A single tryptophan stands out at this site on a halobacterial PIN-domain nucleic acid-binding protein, part of a nonpolar patch bordered by loops rich in glycine and acidic residues.

Target: MRTKYIADTGVFVRCGGPTAEKYQQLRRAVRQADVSLLIPKRVYLELGGEPDDEPYPSSTIPWQEGIEEGWIVVADELKYSNPLVSGIMDATRRYIANDTDRSEDHIEKADTALVGLAAQLLETGNAEQIVLLTTDKPAGRAAETLLPEYGFADQLQYQYVSEEYLEQVTATEFSHYCCSSSQ

Starting minibinder, 69 residues: SEEEAEELLYRLLQRYPGDDEEAQAEFIRILKEEGYDESQAEFLYEILYHRLRRRERRRGRRRRRRRRQ

A model of the two together, with the target as the first chain:
């Protein structure tokens, strides 16, 4: 069963960079589970990644070693011409705006990119299950609400990444050898 | 929020022109008052500083292209 783990910018900010114990705890857990954390291209740019003319971040990017070690992976560009992707991203923007009493203009592109990436991976068959790791509860609620409406019922769960989660995270959080949808 | 933190850093860099170390120290101090620990504030400074410098390079290029039409 193919489970993909998507992380937002806030996860890495809450970790506090490579010298912080929370970062190393997450790194150890992900590596011991032999998986990767996918980040949308928008999140990569927010974390200081360079656009396409430099395919890997410079040594000044604090988490570059995670990309080099392979436990952090930058996902392929979202295909905005795909009506599923653009549609669910627009729906996510409206959902978060309504959920937080904010204007849609104030909803960050990175927040909608998380849900768009999940939908794209599920539609193309690159994932059968998604775990969304986020510090943004409205984005998590949007994903849980909207993905079933777009035909992906029971194929996404979100994990809120609190300080306590990072202090206790182990490889068991990333076990994917069991798949209920494969039956 | 990251938007609020980015606006703060932009303002501090304007307040301390040519003195990025002072802007960074003040940024970290303010974020620690808001509940961030030092490593979180340092990390956020680094990604936001890089983001702001990248945007300024891009704006300069777009403005020069428009004026040369």

Every structure and outcome here reflects a computational prediction of the interface, not a laboratory measurement. The binder meets the target mainly through helix 3. Each mutant is built on the best design so far and compared with it, and mutations carry forward only where stated.

For p.His50Lys with p.Arg54Ile, predicted binding stays about level. Lys50 lies against target Leu47 and Gly48 without the histidine's hydrogen bonds, while Ile54 gives up the arginine's backbone bonds and only grazes the loop. New packing of binder Ile47 on target Trp63 and a salt bridge from binder Glu3 to target Arg102 may compensate.

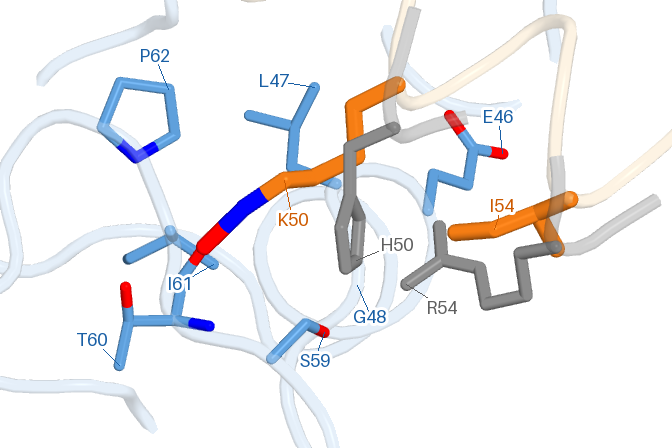
Mutations p.His50Lys and p.Arg54Ile, old side chains gray and new orange, with target residues including Leu47 and Gly48 in blue. These views use one predicted model apiece and draw its polar contacts as dashes; the text counts only contacts that most of the models share.

The predicted binding call for p.Asp37Trp is a loss. In a binder loop, Asp37 forms a salt bridge with target Lys22. Tryptophan cannot supply that charge, which may be why the mutant has no reliable placement.

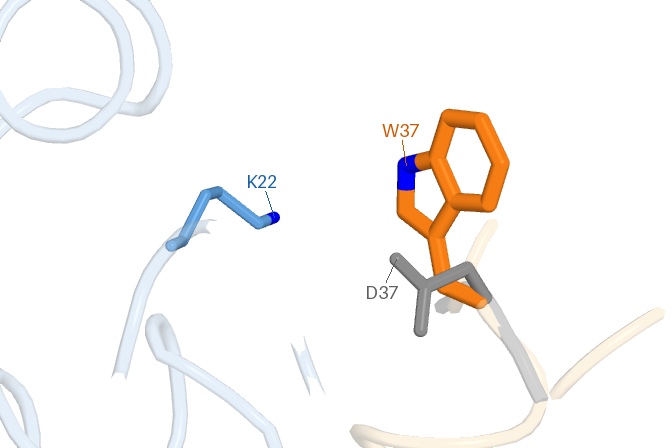
Mutation p.Asp37Trp laid onto the earlier pose, beside target Lys22.

For the p.Phe43Leu mutant, the interface is predicted to bind worse. From helix 3, Phe43 nestles among target Phe12, Val13, Gly16, Gly17, Pro62 and Trp63. With leucine the docking becomes uncertain, suggesting that a smaller, branched side chain cannot cover this broad patch.

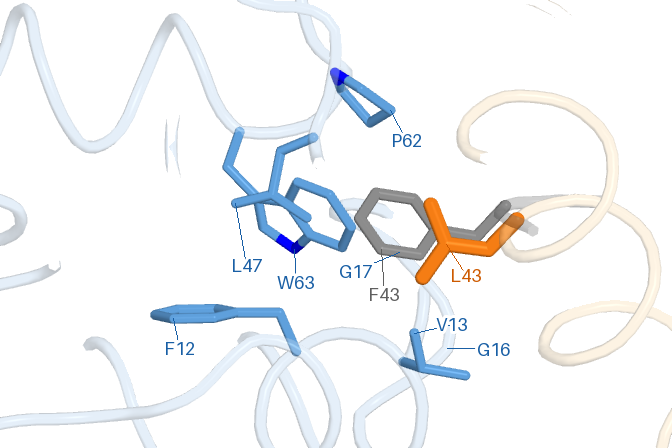
Mutation p.Phe43Leu with target residues including Phe12, Val13 and Trp63.

Carrying p.Ser1Gly and p.Arg53His, the binder is predicted to bind far better than the best design so far. Neither the N-terminal position nor position 53 in helix 3 touches the target consistently, before or after, so the contacts do not explain the gain. Both mutations are kept.

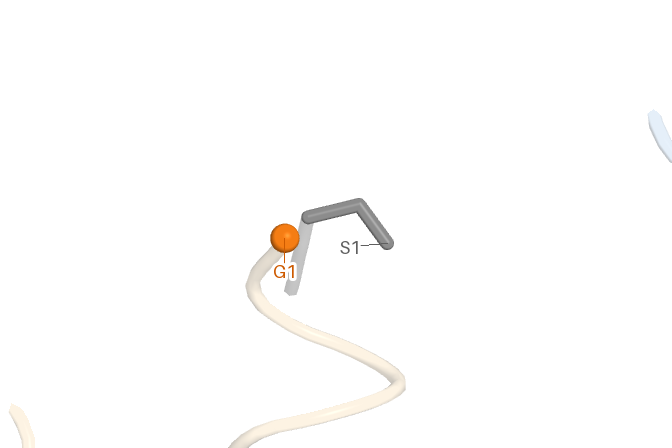
Mutation p.Ser1Gly, with no target residue near enough to draw.

With p.Arg51Lys, predicted binding moves downward. Arg51 in helix 3 rests on target Glu46 and hydrogen-bonds to its backbone, whereas lysine leans on target Gly48. Binder Arg54 gains a salt bridge to target Glu50 but loses its bond to Leu45. Since charge is conserved, arginine's shape and hydrogen bonding probably matter.

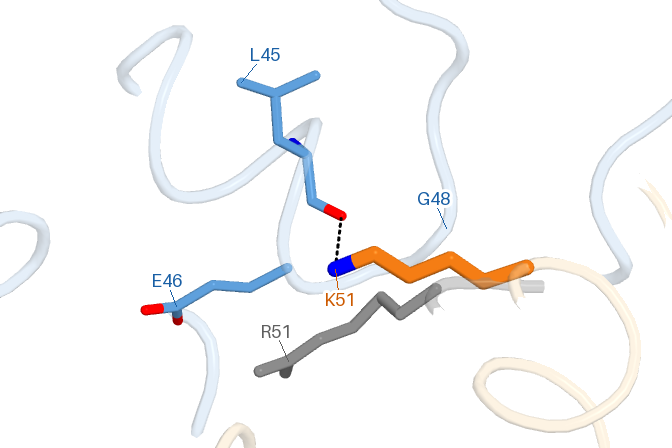
Mutation p.Arg51Lys with target Leu45, Glu46 and Gly48.

The computed call for p.Glu2Ala, p.Arg51Tyr and p.Arg57Trp is a large loss of binding. Beforehand, Glu2 touches target Thr9 near acidic residues, Arg51 holds the target's Glu46 backbone, and Arg57 pairs with target Glu50 and Glu54. The mutant cannot be placed with confidence. Losing both arginines is a plausible cause, though no mutation is isolated.

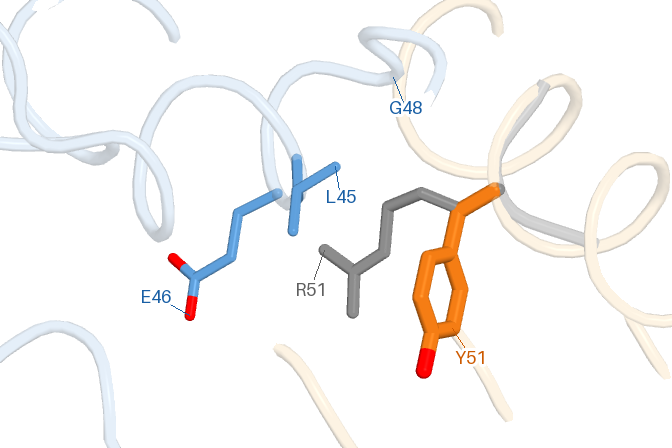
Mutation p.Arg51Tyr laid onto the earlier pose, near target Leu45, Glu46 and Gly48.

For the p.Leu44Phe mutant, the modelled interface binds far worse. Either side chain reaches target Val13 from helix 3, but binder Ser39 now loses target Gly16, and binder Phe43 loses target Leu47. The larger ring may stop its neighbors from seating properly.

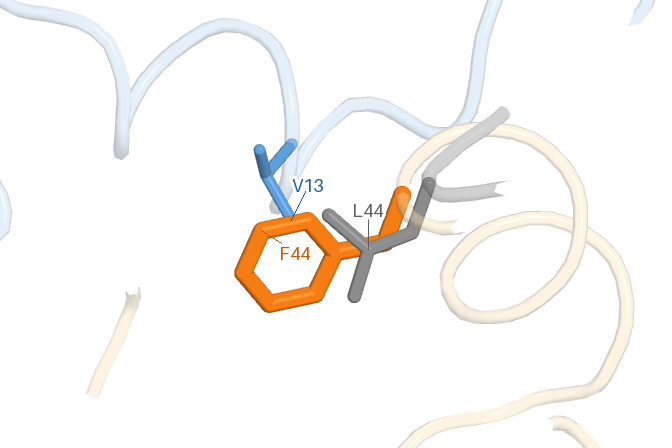
Mutation p.Leu44Phe beside target Val13.

Carrying p.Arg54His, the binder is expected to bind far worse than the best design so far. Arg54 bonds to the backbone of target Leu45 and Gly49 and rests against Pro51. Histidine makes no lasting contact, the binder shifts, and its Phe43 and Arg57 lose target Leu47 and Glu50 respectively. The earlier isoleucine was tolerated, but it came with another mutation and new contacts elsewhere.

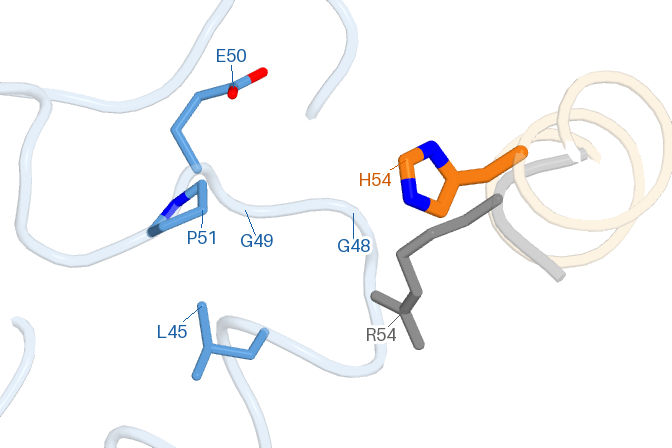
Mutation p.Arg54His with target residues including Leu45, Gly49 and Pro51.

With p.Ala5Leu, p.Glu22Arg and p.Tyr45Phe, predicted binding moves upward, and all three are kept. They sit in helices 1, 2 and 3, without persistent target contact in either form. Binder Glu2 is no longer close to the like charge of target Glu108. Better internal packing or a more positive net charge might help, but the cause remains unclear.

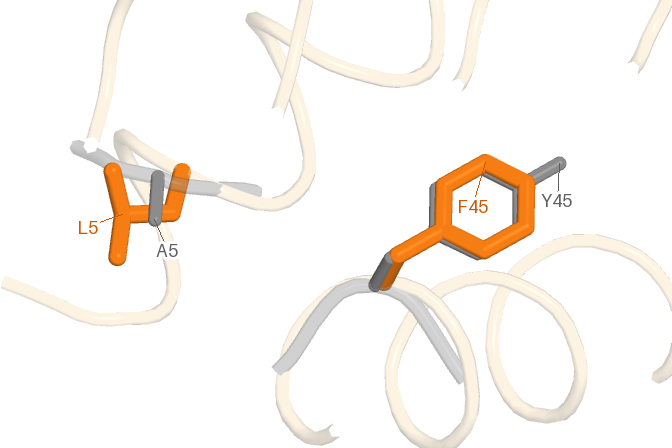
Mutations p.Ala5Leu and p.Tyr45Phe, with no target residue near enough to draw.

The predicted binding call for p.Arg54Trp, p.Arg58Ile and p.Arg61Ala is essentially no change. Trp54 bonds to the backbone of target Gly48 and lies along Gly49 to Pro51, and Ile58 also reaches Pro51. This packing may offset the lost salt bridges from binder Arg61 to target Glu54 and from binder Arg57 to target Glu50.

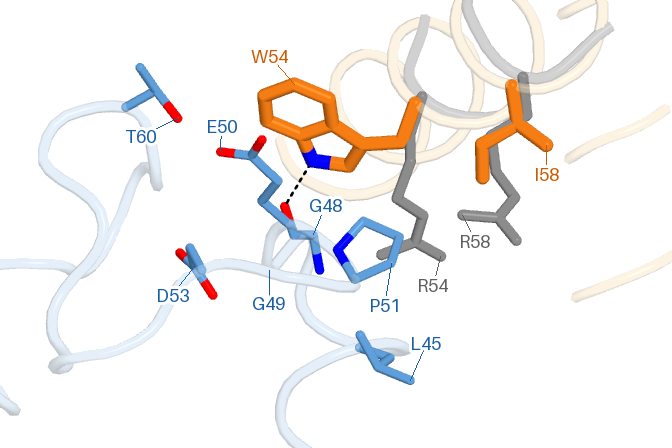
Mutations p.Arg54Trp and p.Arg58Ile with target residues including Gly48, Glu50 and Pro51.

For the mutant with p.Phe43Leu, p.Glu46Lys and p.Arg57Lys, the interface is predicted to bind far worse. These helix 3 changes replace the ring on the nonpolar patch, a glutamate against target Pro62 and an arginine paired with target Glu50 and Glu54. No dependable arrangement emerges. Leu43 is unfavorable alone, and the lysines' share is unknown.

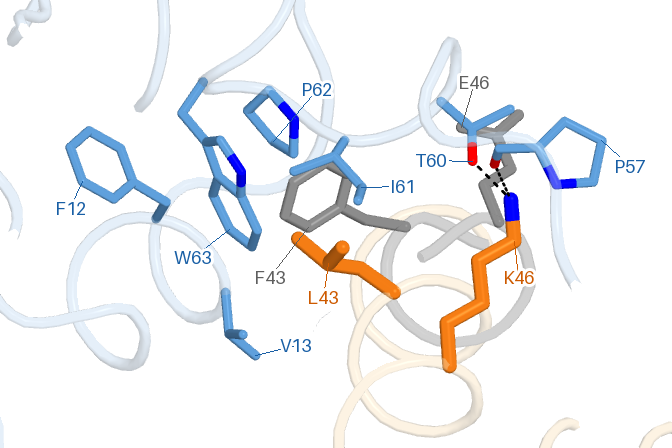
Mutations p.Phe43Leu and p.Glu46Lys with target residues including Phe12, Pro62 and Trp63.

Carrying p.Arg51Lys, the updated binder is predicted to bind worse than the best design so far. Lysine again forfeits the backbone bond to target Glu46, this time merely brushing the loop. Binder Arg58 takes over target Glu50 from Arg57, and binder Arg54 slips off target Pro51. Charge alone again seems insufficient.

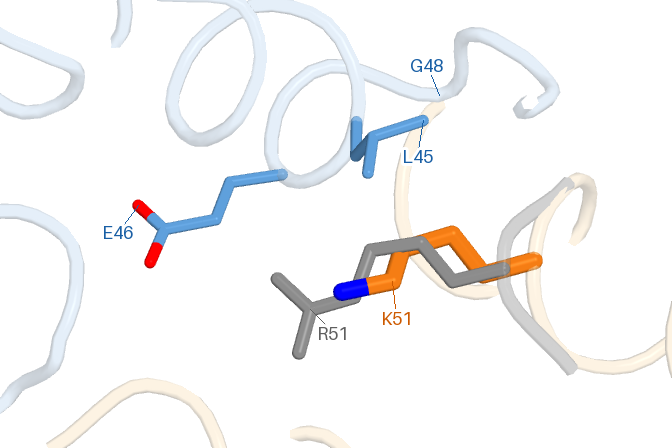
Mutation p.Arg51Lys near target Leu45, Glu46 and Gly48.

With p.Ser39Asp, predicted binding holds about steady. Early in helix 3, aspartate keeps serine's contact with target Gly16 and adds Ala20, so a small acidic side chain appears to fit without clear benefit.

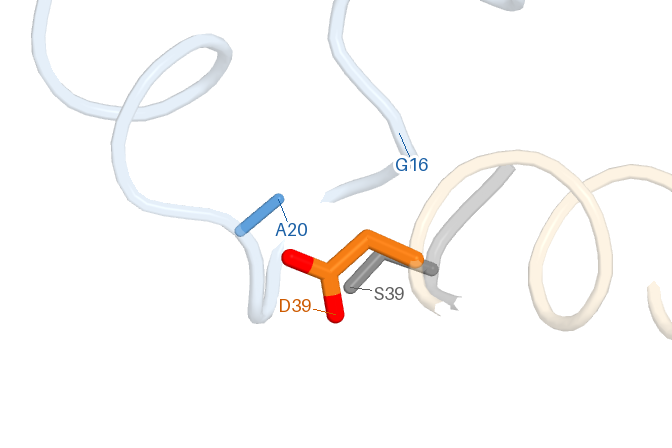
Mutation p.Ser39Asp with target Gly16 and Ala20.

The computed call for p.Asp37Ile with p.Ser39Arg is a large loss of binding. The binder's position becomes uncertain. Isoleucine cannot keep the salt bridge to target Lys22, and arginine may be too bulky where serine meets target Gly16. Either or both could be responsible.

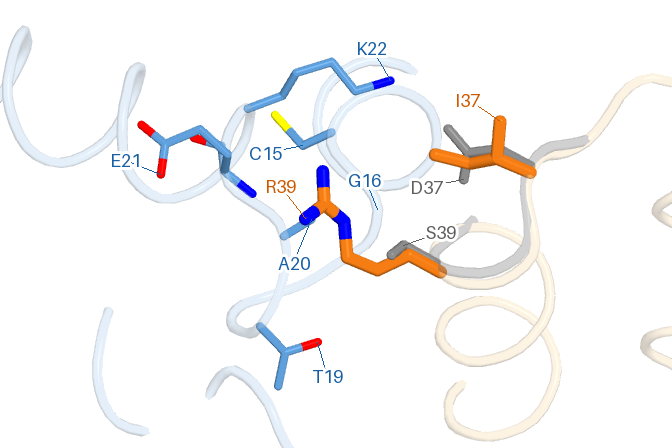
Mutations p.Asp37Ile and p.Ser39Arg laid onto the earlier pose, near target Gly16, Ala20 and Lys22.

For the mutant with p.Phe43Leu, p.Arg51Asn and p.Arg54Trp, the modelled interface binds far worse. Without the Phe43 ring and both arginines that grip the target backbone from Leu45 to Gly49, no convincing complex forms. Trp54 was tolerated in another combination, so suspicion falls more on positions 43 and 51.

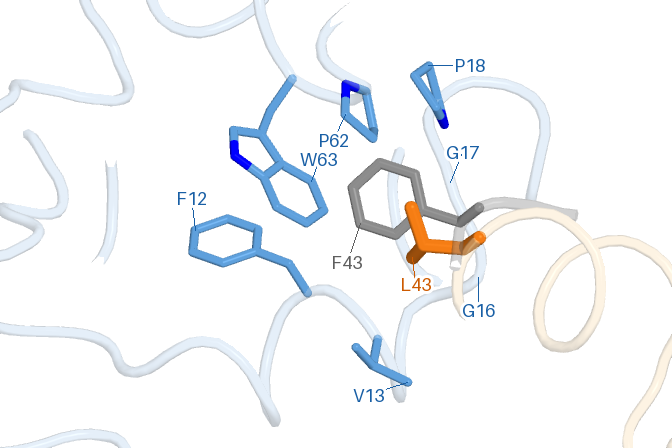
Mutation p.Phe43Leu with target residues including Phe12, Pro18 and Trp63.

Carrying p.Glu2Tyr, the binder is predicted to bind better than the best design so far. In the N-terminal loop, Glu2 sits near the like charge of target Glu46. Tyrosine instead settles against target Thr9 and Val13, and the backbone of binder Gly1 gains a hydrogen bond to target Glu46. Trading repulsion for packing likely explains the gain, and the mutation is kept.

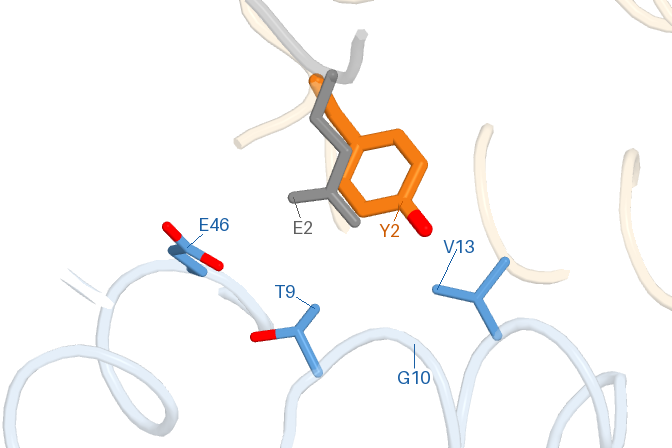
Mutation p.Glu2Tyr with target Thr9, Gly10, Val13 and Glu46.

The best design overall combines p.Ser1Gly, p.Glu2Tyr, p.Ala5Leu, p.Glu22Arg, p.Tyr45Phe and p.Arg53His. It has a confidently modelled interface and is predicted to bind far better than the start.

Final sequence: GYEELEELLYRLLQRYPGDDERAQAEFIRILKEEGYDESQAEFLFEILYHRLHRRERRRGRRRRRRRRQ

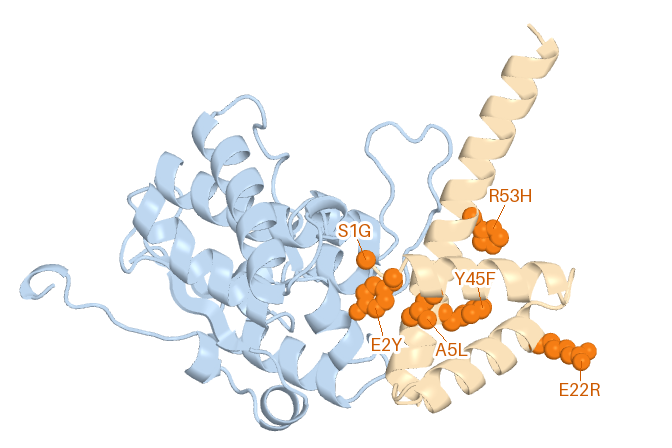
The final complex, target pale blue and binder pale orange, with side chains that differ from the start as orange spheres.

On the nonpolar patch, the predictions favor binder Phe43 against target Phe12, Val13 and Trp63, with binder Leu44 and Tyr2 also meeting Val13. Along the acidic loop, they favor binder Arg51 and Arg54 hydrogen-bonding to the backbone, although position 54 accepts isoleucine or tryptophan alongside other changes. Binder Arg57, Arg58 and Arg61 add salt bridges whose individual worth is untested. At the other end, the predictions favor binder Asp37 opposite target Lys22 and a small residue at position 39. Binder Gly1 with His53, and Leu5 with Arg22 and Phe45, are supported only as groups. The binder substitutions to avoid are leucine at 43, phenylalanine at 44, lysine at 51, histidine at 54 and a bulky nonpolar residue at 37.